Scientist: The binder covers a helical face of its target, a BON domain protein from Planctomycetia, and reaches an adjoining loop.

The target sequence is: MLLEASPAATAVAKNEAARAAIDETLVARIERIVRCRTGGRIRDLRVDVSEKRVVISGQTTTYYAKQLVTHAALDEIRDRALTNAIEVQ

The starting nanobody, numbered sequentially rather than by an antibody scheme, is: QVQLQESGGGSVQAGGSLTLSCAASGYTFSDYDYGWFRQAPGKENEGVAAILATDSFATYADSVKGRFTISRDNAKDTVYLRMNSLKPEDTAIYYCASIEHGYSLRSSEVYWGQGTQVTVSS

Predicted starting complex, target first:
């Protein structure tokens, strides 16, 4: 006999876990694309994803590399705002 | 109206393989991200694998990396979990879940299937 296991408190925890797993996967995808497209030229690359925004931070030496980050990330972001917080040193 | 239904569970010996399916209906399948989750008796729900709508990029829990593969077939509206080299600790009820991939400011509802039992005997 299959027993249903969906208490109200567990349902909230399950939903949060699902959202977190998807957000982590999106972060990993964006990091992979950015590293690939910039040839690893971004130091201390960090991607932060929220419900409506993606923030990418790190350091690089050229504005060209910074622009590559924007182009790479836009392929993955359709309805979230992108903030390119990469510092050019 | 939205329905997710898992299938393919069962009993298998350690070292064996199973493939789980999650059939989706009631929405545009290709607009959704999917995850597989599992819950063993007395344990908390644990994420197993997730797959994105955009290019089918996937991630895995450390405990299943190299053994499990998540995939999706947009023509069949189905997500799969291929499980190889199964261990007794993989015994659990497996659930699929879906979330609309970032296309709606207010879309944050998580849809769950009913679950399918996987039992791995030593």
């Amino acid at each position: 006999m299959l027993l249903e296991a969906s208490p109200a408190a567990t349902a909230v925890a399950k939903n949060e876990a699902a959202r977190a797993a998807i957000d982590e996967t999106l972060v990993a995808r964006i990091e992979r694309i950015v590293r690939c497209r910039t040839g690893g030229r971004i130091r201390d690359l960090r991607v932060d994803v929220s419900e409506k925004r993606v923030v990418i931070s790190g350091q690089t030496t050229t504005y060209y590399a910074k622009q590559l980050v924007t182009h790479a990330a836009l392929d993955e972001i359709r309805d979230r705002a992108l903030t390119n917080a990469i510092e050019v040193q | 109206q939205v329905q997710l239904q898992e299938s393919g569970g069962g009993s298998v010996q350690a070292g064996g393989s199973l493939t789980l399916s999650c059939a989706a209906s009631g929405y545009t399948f290709s607009d959704y991200d999917y995850g597989w989750f599992r819950q063993a008796p007395g344990k908390e729900n644990e994420g197993v694998a997730a797959i994105l709508a955009t290019d089918s990029f996937a991630t895995y829990a450390d405990s299943v990396k190299g053994r499990f593969t998540i995939s999706r077939d947009n023509a069949k509206d189905t997500v799969y979990l291929r499980m190889n080299s199964l261990k007794p600790e993989d015994t659990a009820i497996y659930y699929c879940a879906s979330i609309e991939h970032g296309y709606s400011l207010r879309s944050s509802e998580v849809y769950w299937g009913q679950g399918t039992q996987v039992t791995v005997s030593s």

What evidence do we have?

Colleague: Every structure and outcome comes from computer prediction, not laboratory measurement. Initially, the binder's Phe37, Leu52, Phe57, Ile99 and Trp112 lie along the target's helix between Lys14 and Arg32. Each variant is compared with the working design, the best so far.

Scientist: What does Ala58Met do in CDR2?

Colleague: Predicted affinity decreases. Neither side chain keeps contact with the target, so the contacts leave this unexplained. Ala58 stays.

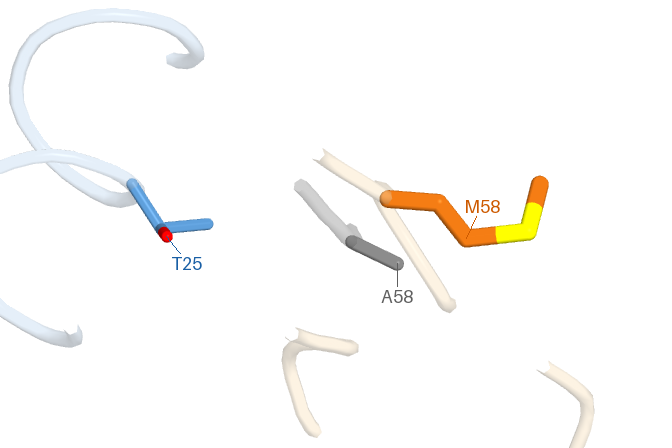
Ala58Met near the target's Thr25, with the old side chain gray, the new one orange and target residues blue. These views use one predicted model apiece and draw its polar contacts as dashes; the text goes by what most predictions agree on, which may be fewer bonds.

Scientist: And Tyr34Gly in CDR1?

Colleague: Predicted affinity increases, making this the working design. Both residues only graze the target's Ile22, but the binder's Ile99 now rests against it. Removing the ring may let neighbouring residues settle onto the helix.

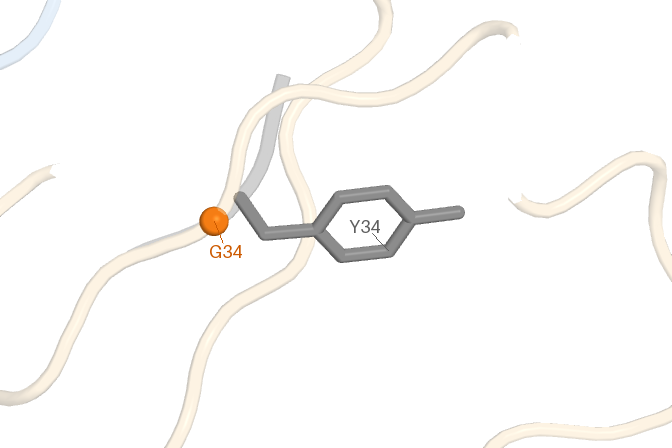
Tyr34Gly, with no target residue close enough to draw.

Scientist: Next door, Asp33Phe?

Colleague: Predicted affinity decreases sharply, so Asp33 remains. Both side chains lie against the target's Ile22. A ring might seem the better partner for isoleucine, and the contacts don't reveal why it fares worse.

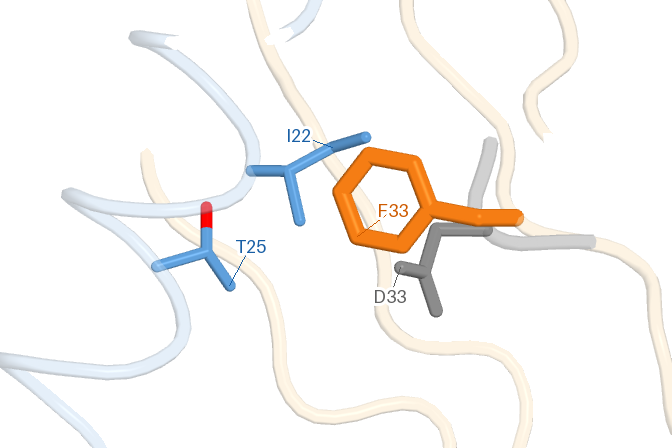
Asp33Phe with the target's Ile22 and Thr25.

Scientist: What about Tyr103Arg, Arg106Thr and Ser108Gly together in CDR3?

Colleague: Predicted affinity is about level. Arg103 forms a salt bridge with the target's Asp79, which tyrosine only brushed, and a backbone hydrogen bond to Arg80. Thr106 gains a hydrogen bond to the target's Glu51, while Gly108 preserves serine's backbone bond to Arg19. The extra polar contacts bring no net benefit, and nothing carries forward.

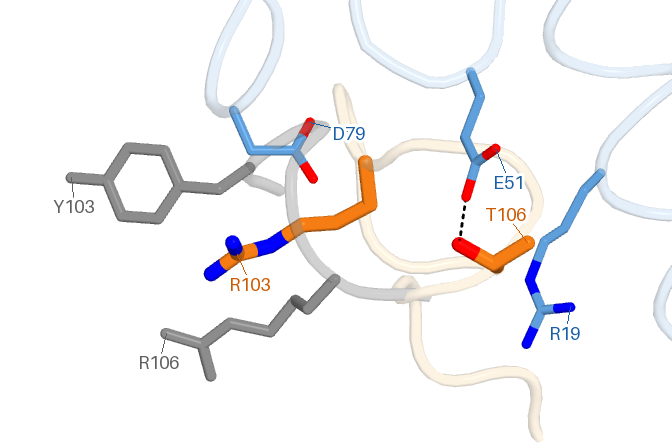
Tyr103Arg and Arg106Thr with the target's Arg19, Glu51 and Asp79, the old binder overlaid on the new pose.

Scientist: Suppose Tyr103Arg comes with Ile99Val and Arg106Trp?

Colleague: This combination increases predicted affinity and becomes the working design. The smaller Val99 retains isoleucine's contacts with the target's Ala18 and Ile22 and adds Arg19, suggesting a snug fit. Arg103 merely skims the target's loops, and position 106 has no lasting contact before or after. No single change can take the credit.

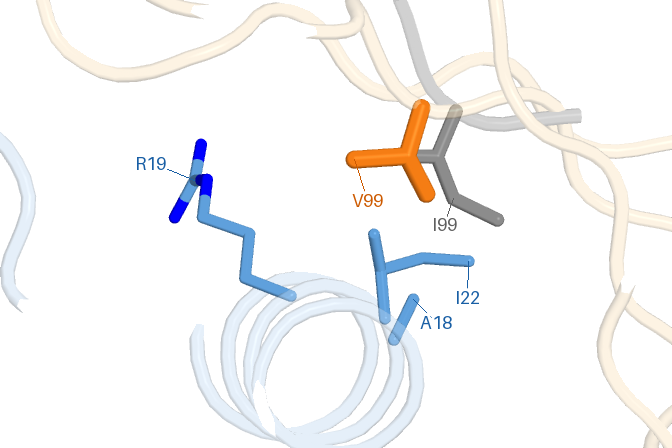
Ile99Val with the target's Ala18, Arg19 and Ile22.

Scientist: Then Ser56Asp in CDR2, with Arg103Asn?

Colleague: Predicted affinity increases, and both enter the working design. Position 56 stays clear of the target. Where arginine made glancing contacts, Asn103 sits against the target's Asp79 and bonds backbone to backbone with Glu51. The binder's Ser104 and Ser108 gain backbone hydrogen bonds to Asp79 and Glu51, respectively. CDR3 may be better seated, although the two changes aren't separated.

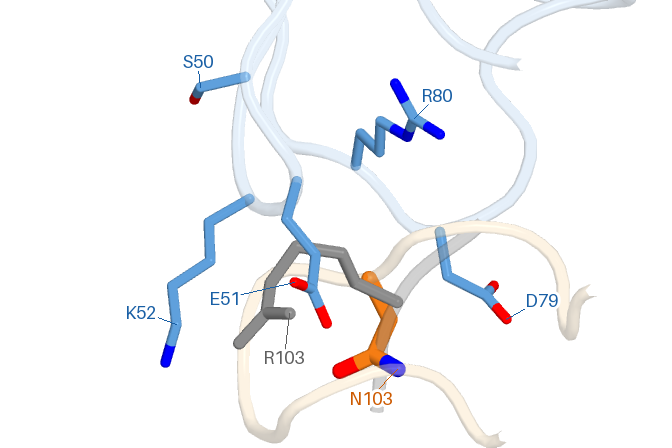
Arg103Asn with the target's Ser50, Glu51, Lys52, Asp79 and Arg80.

Scientist: How do His101Val, Ser104Asn and Val110Glu fare in CDR3?

Colleague: Predicted affinity decreases steeply, and no reliable complex emerges, so all are dropped. His101 normally hydrogen-bonds to the target's backbone at Glu76 and Ile77, which a valine side chain cannot do. Ser104's backbone bond to the target's Asp79 and Val110's contacts with Asn15 and Arg19 are also at stake, leaving the cause uncertain.

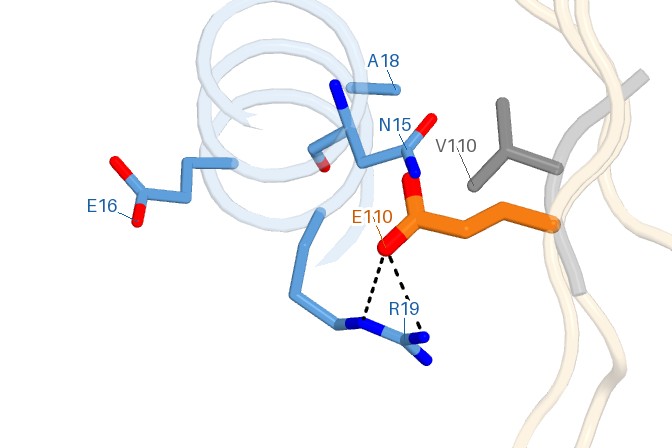
Val110Glu with the target's Asn15, Glu16, Ala18 and Arg19.

Scientist: What happens with Thr54Glu in CDR2?

Colleague: It decreases predicted affinity. Threonine hydrogen-bonds to the target's Glu76 and leans on Arg78; glutamate instead puts negative charge beside Glu76. The binder's Ser30 loses its bond to Arg78, and Asn103 loses its target contacts. A short, neutral hydroxyl side chain seems better suited here, and Thr54 stays.

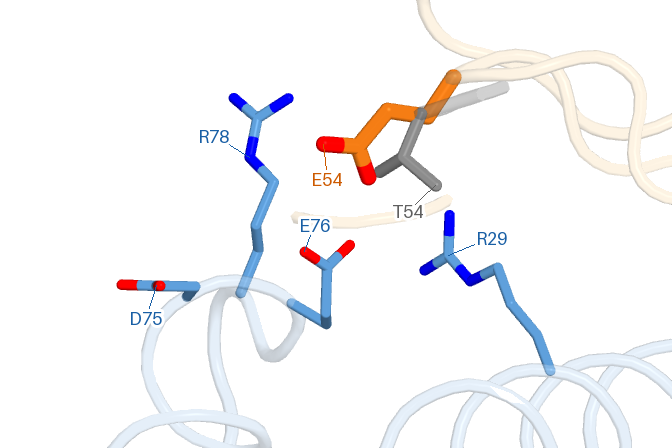
Thr54Glu with the target's Arg29, Asp75, Glu76 and Arg78.

Scientist: In the same loop, Leu52Lys with Asp55Glu?

Colleague: There is a large decrease in predicted affinity, with no dependable placement of the binder. Leu52 normally nestles against the target's Thr25, Leu26 and Arg29, while Asp55 forms a salt bridge with Arg29. Lysine could bring unwelcome positive charge there, but the longer acid might contribute too. Neither is kept.

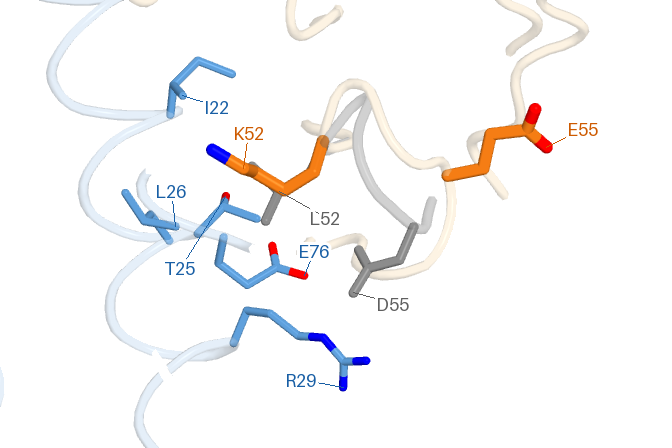
Leu52Lys and Asp55Glu overlaid on the earlier pose, with the target's Ile22, Thr25, Leu26, Arg29 and Glu76.

Scientist: And Thr54Asp, Phe57Ile and Asn103Tyr, spanning CDR2 and CDR3?

Colleague: Predicted affinity decreases greatly, so the working design stands. The binding arrangement is too uncertain to assign new contacts. The changes replace Thr54's hydroxyl, Phe57's ring over the target's Thr25, Ala28 and Arg29, and the asparagine beside Asp79. Any of these could matter.

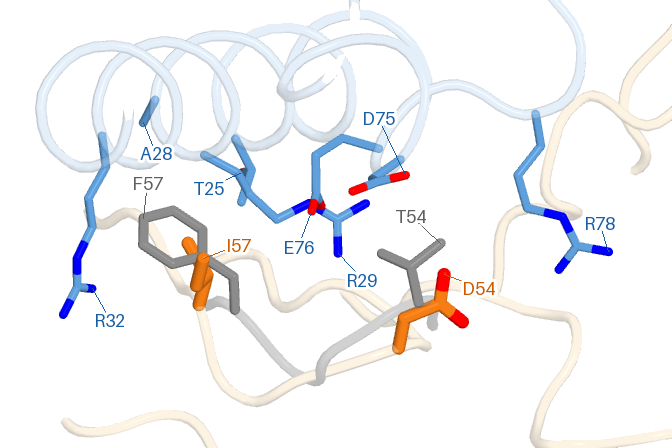
Phe57Ile and Thr54Asp with the target's Thr25, Ala28, Arg29, Arg32, Asp75, Glu76 and Arg78.

Scientist: What about Gly102Glu in CDR3?

Colleague: Predicted affinity decreases, and glycine stays. It lightly touches the target's loops, whereas glutamate presses against Arg78 and approaches the similarly charged Asp79. The binder's Ser30, Asp31 and His101 all lose their hold on Arg78, suggesting that the added side chain displaces better partners.

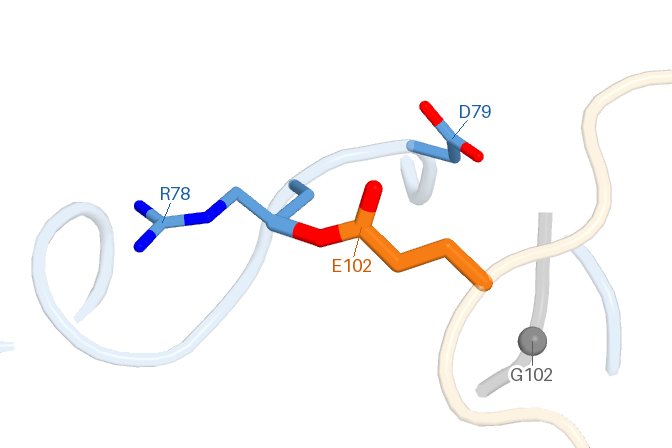
Gly102Glu with the target's Arg78 and Asp79, the old binder overlaid on the new pose.

Scientist: How about Ile51Phe, Thr54Glu and Phe57Gln, all in CDR2?

Colleague: Predicted affinity decreases markedly, and the binder shifts. Its position 51 trades a faint touch on the target's Ile22 for one on Thr25, and Glu54 loses threonine's contacts. Gln57 hydrogen-bonds to the target's Arg32 instead of covering Thr25, Ala28 and Arg29. The binder's Asp55 also pairs with Arg32, but Ser30 and Asp31 release Arg78. The new bonds apparently cannot compensate, and none of the changes is retained.

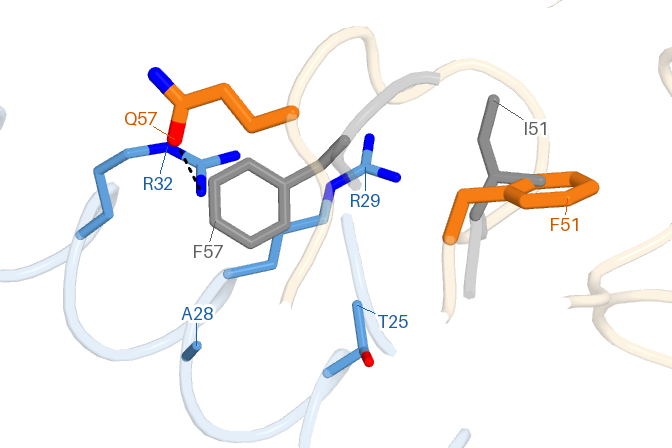
Phe57Gln and Ile51Phe with the target's Thr25, Ala28, Arg29 and Arg32.

Scientist: In CDR3, Leu105Arg with Ser107Glu?

Colleague: Predicted affinity hardly moves, so neither is adopted. Arg105 loses leucine's backbone bond to the target's Lys52. Glu107 gains a salt bridge with the target's Arg19 and meets Glu51 more closely than serine does, but lies near the negative Glu16. Gains and losses may cancel.

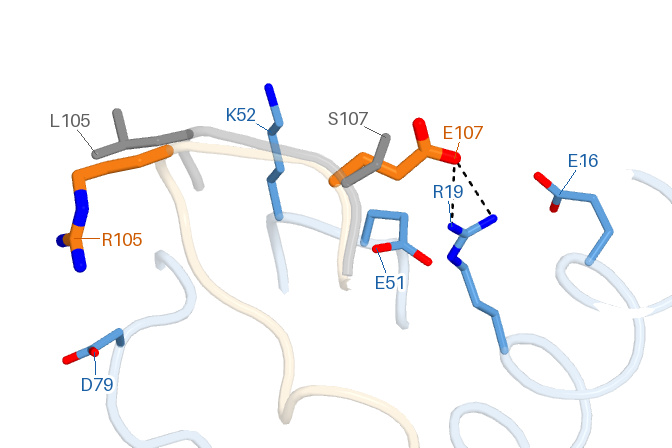
Ser107Glu and Leu105Arg with the target's Glu16, Arg19, Glu51, Lys52 and Asp79.

Scientist: What does Asn103Gly do?

Colleague: It decreases predicted affinity. Glycine only brushes the target's Asp79, and the backbone bond to Glu51 disappears. The bonds gained by the binder's Ser104 and Ser108 go too, although Leu105 settles against the target's Lys52. Asparagine stays; it probably supports a loop shape that flexible glycine holds less well.

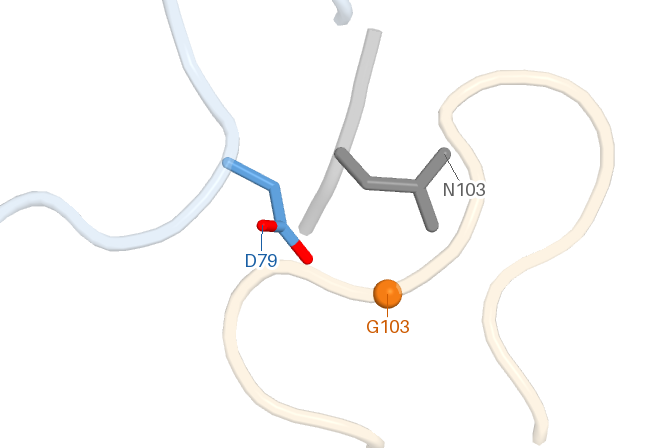
Asn103Gly with the target's Asp79, the old binder overlaid on the new pose.

Scientist: And its neighbour, Ser104Glu?

Colleague: Predicted affinity is essentially unchanged. Serine's backbone bond to the target's Asp79 gives way to contact with Ala81, so that bond appears replaceable. The working design keeps serine.

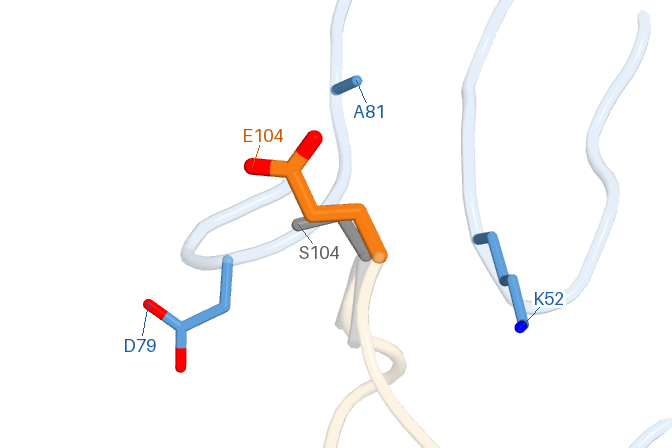
Ser104Glu with the target's Lys52, Asp79 and Ala81.

Scientist: What happens with Gly34Tyr, restoring the CDR1 ring?

Colleague: Predicted affinity decreases sharply, and Gly34 remains. Either residue scarcely reaches the target's Ile22. With tyrosine, the binder's Leu105 and Trp106 gain contacts, but Phe37 leaves the target's Ala17, Val99 leaves Ala18, and Ser30 releases Arg78. Bulk here seems to disturb the fit indirectly.

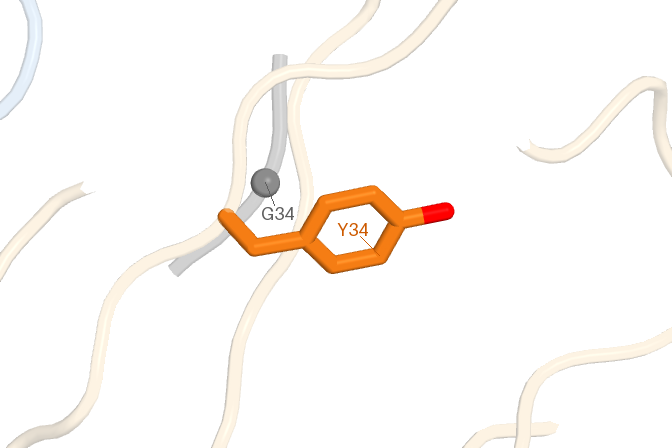
Gly34Tyr, with no target residue near enough to show.

Scientist: Which design comes out best overall?

Colleague: The one carrying Tyr34Gly, Ser56Asp, Ile99Val, Tyr103Asn and Arg106Trp. Its modelled interface is confident, and its predicted affinity is far above the start's.

Its sequence is: QVQLQESGGGSVQAGGSLTLSCAASGYTFSDYDGGWFRQAPGKENEGVAAILATDDFATYADSVKGRFTISRDNAKDTVYLRMNSLKPEDTAIYYCASVEHGNSLWSSEVYWGQGTQVTVSS

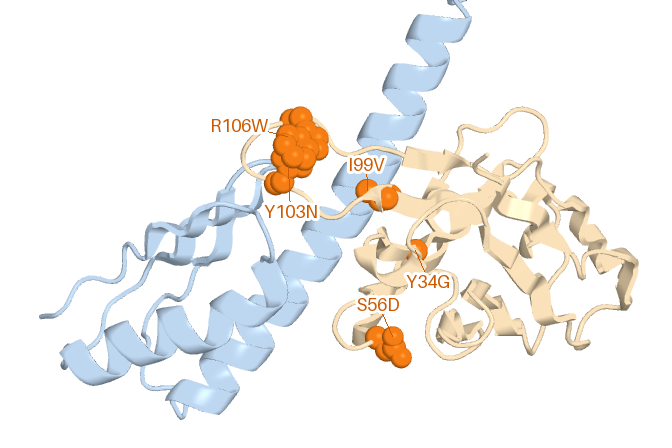
The final complex, with the target pale blue, the binder pale orange and side chains differing from the start as orange spheres.

Scientist: So what does this target want from a binder?

Colleague: The predictions favor hydrophobic coverage of its helix by the binder's Phe37, Leu52, Phe57, Val99, Val110 and Trp112, though their individual contributions aren't isolated. Polar partners complete the interface: Asp31 and Asp55 pair with the target's Arg78 and Arg29, while Thr54 and His101 hydrogen-bond to Glu76 and Thr59 to Thr25. Asparagine at binder position 103 suits the backbone bonding to the target's Glu51 and Asp79.

They also favor keeping glycine at binder positions 34 and 102. Avoid large rings at 33 and 34, methionine at 58, glycine at 103, and acids at 54 or 102, beside the target's own acidic residues. An added salt bridge is no guarantee of higher predicted affinity, especially when the hold on the helix or Arg78 is lost.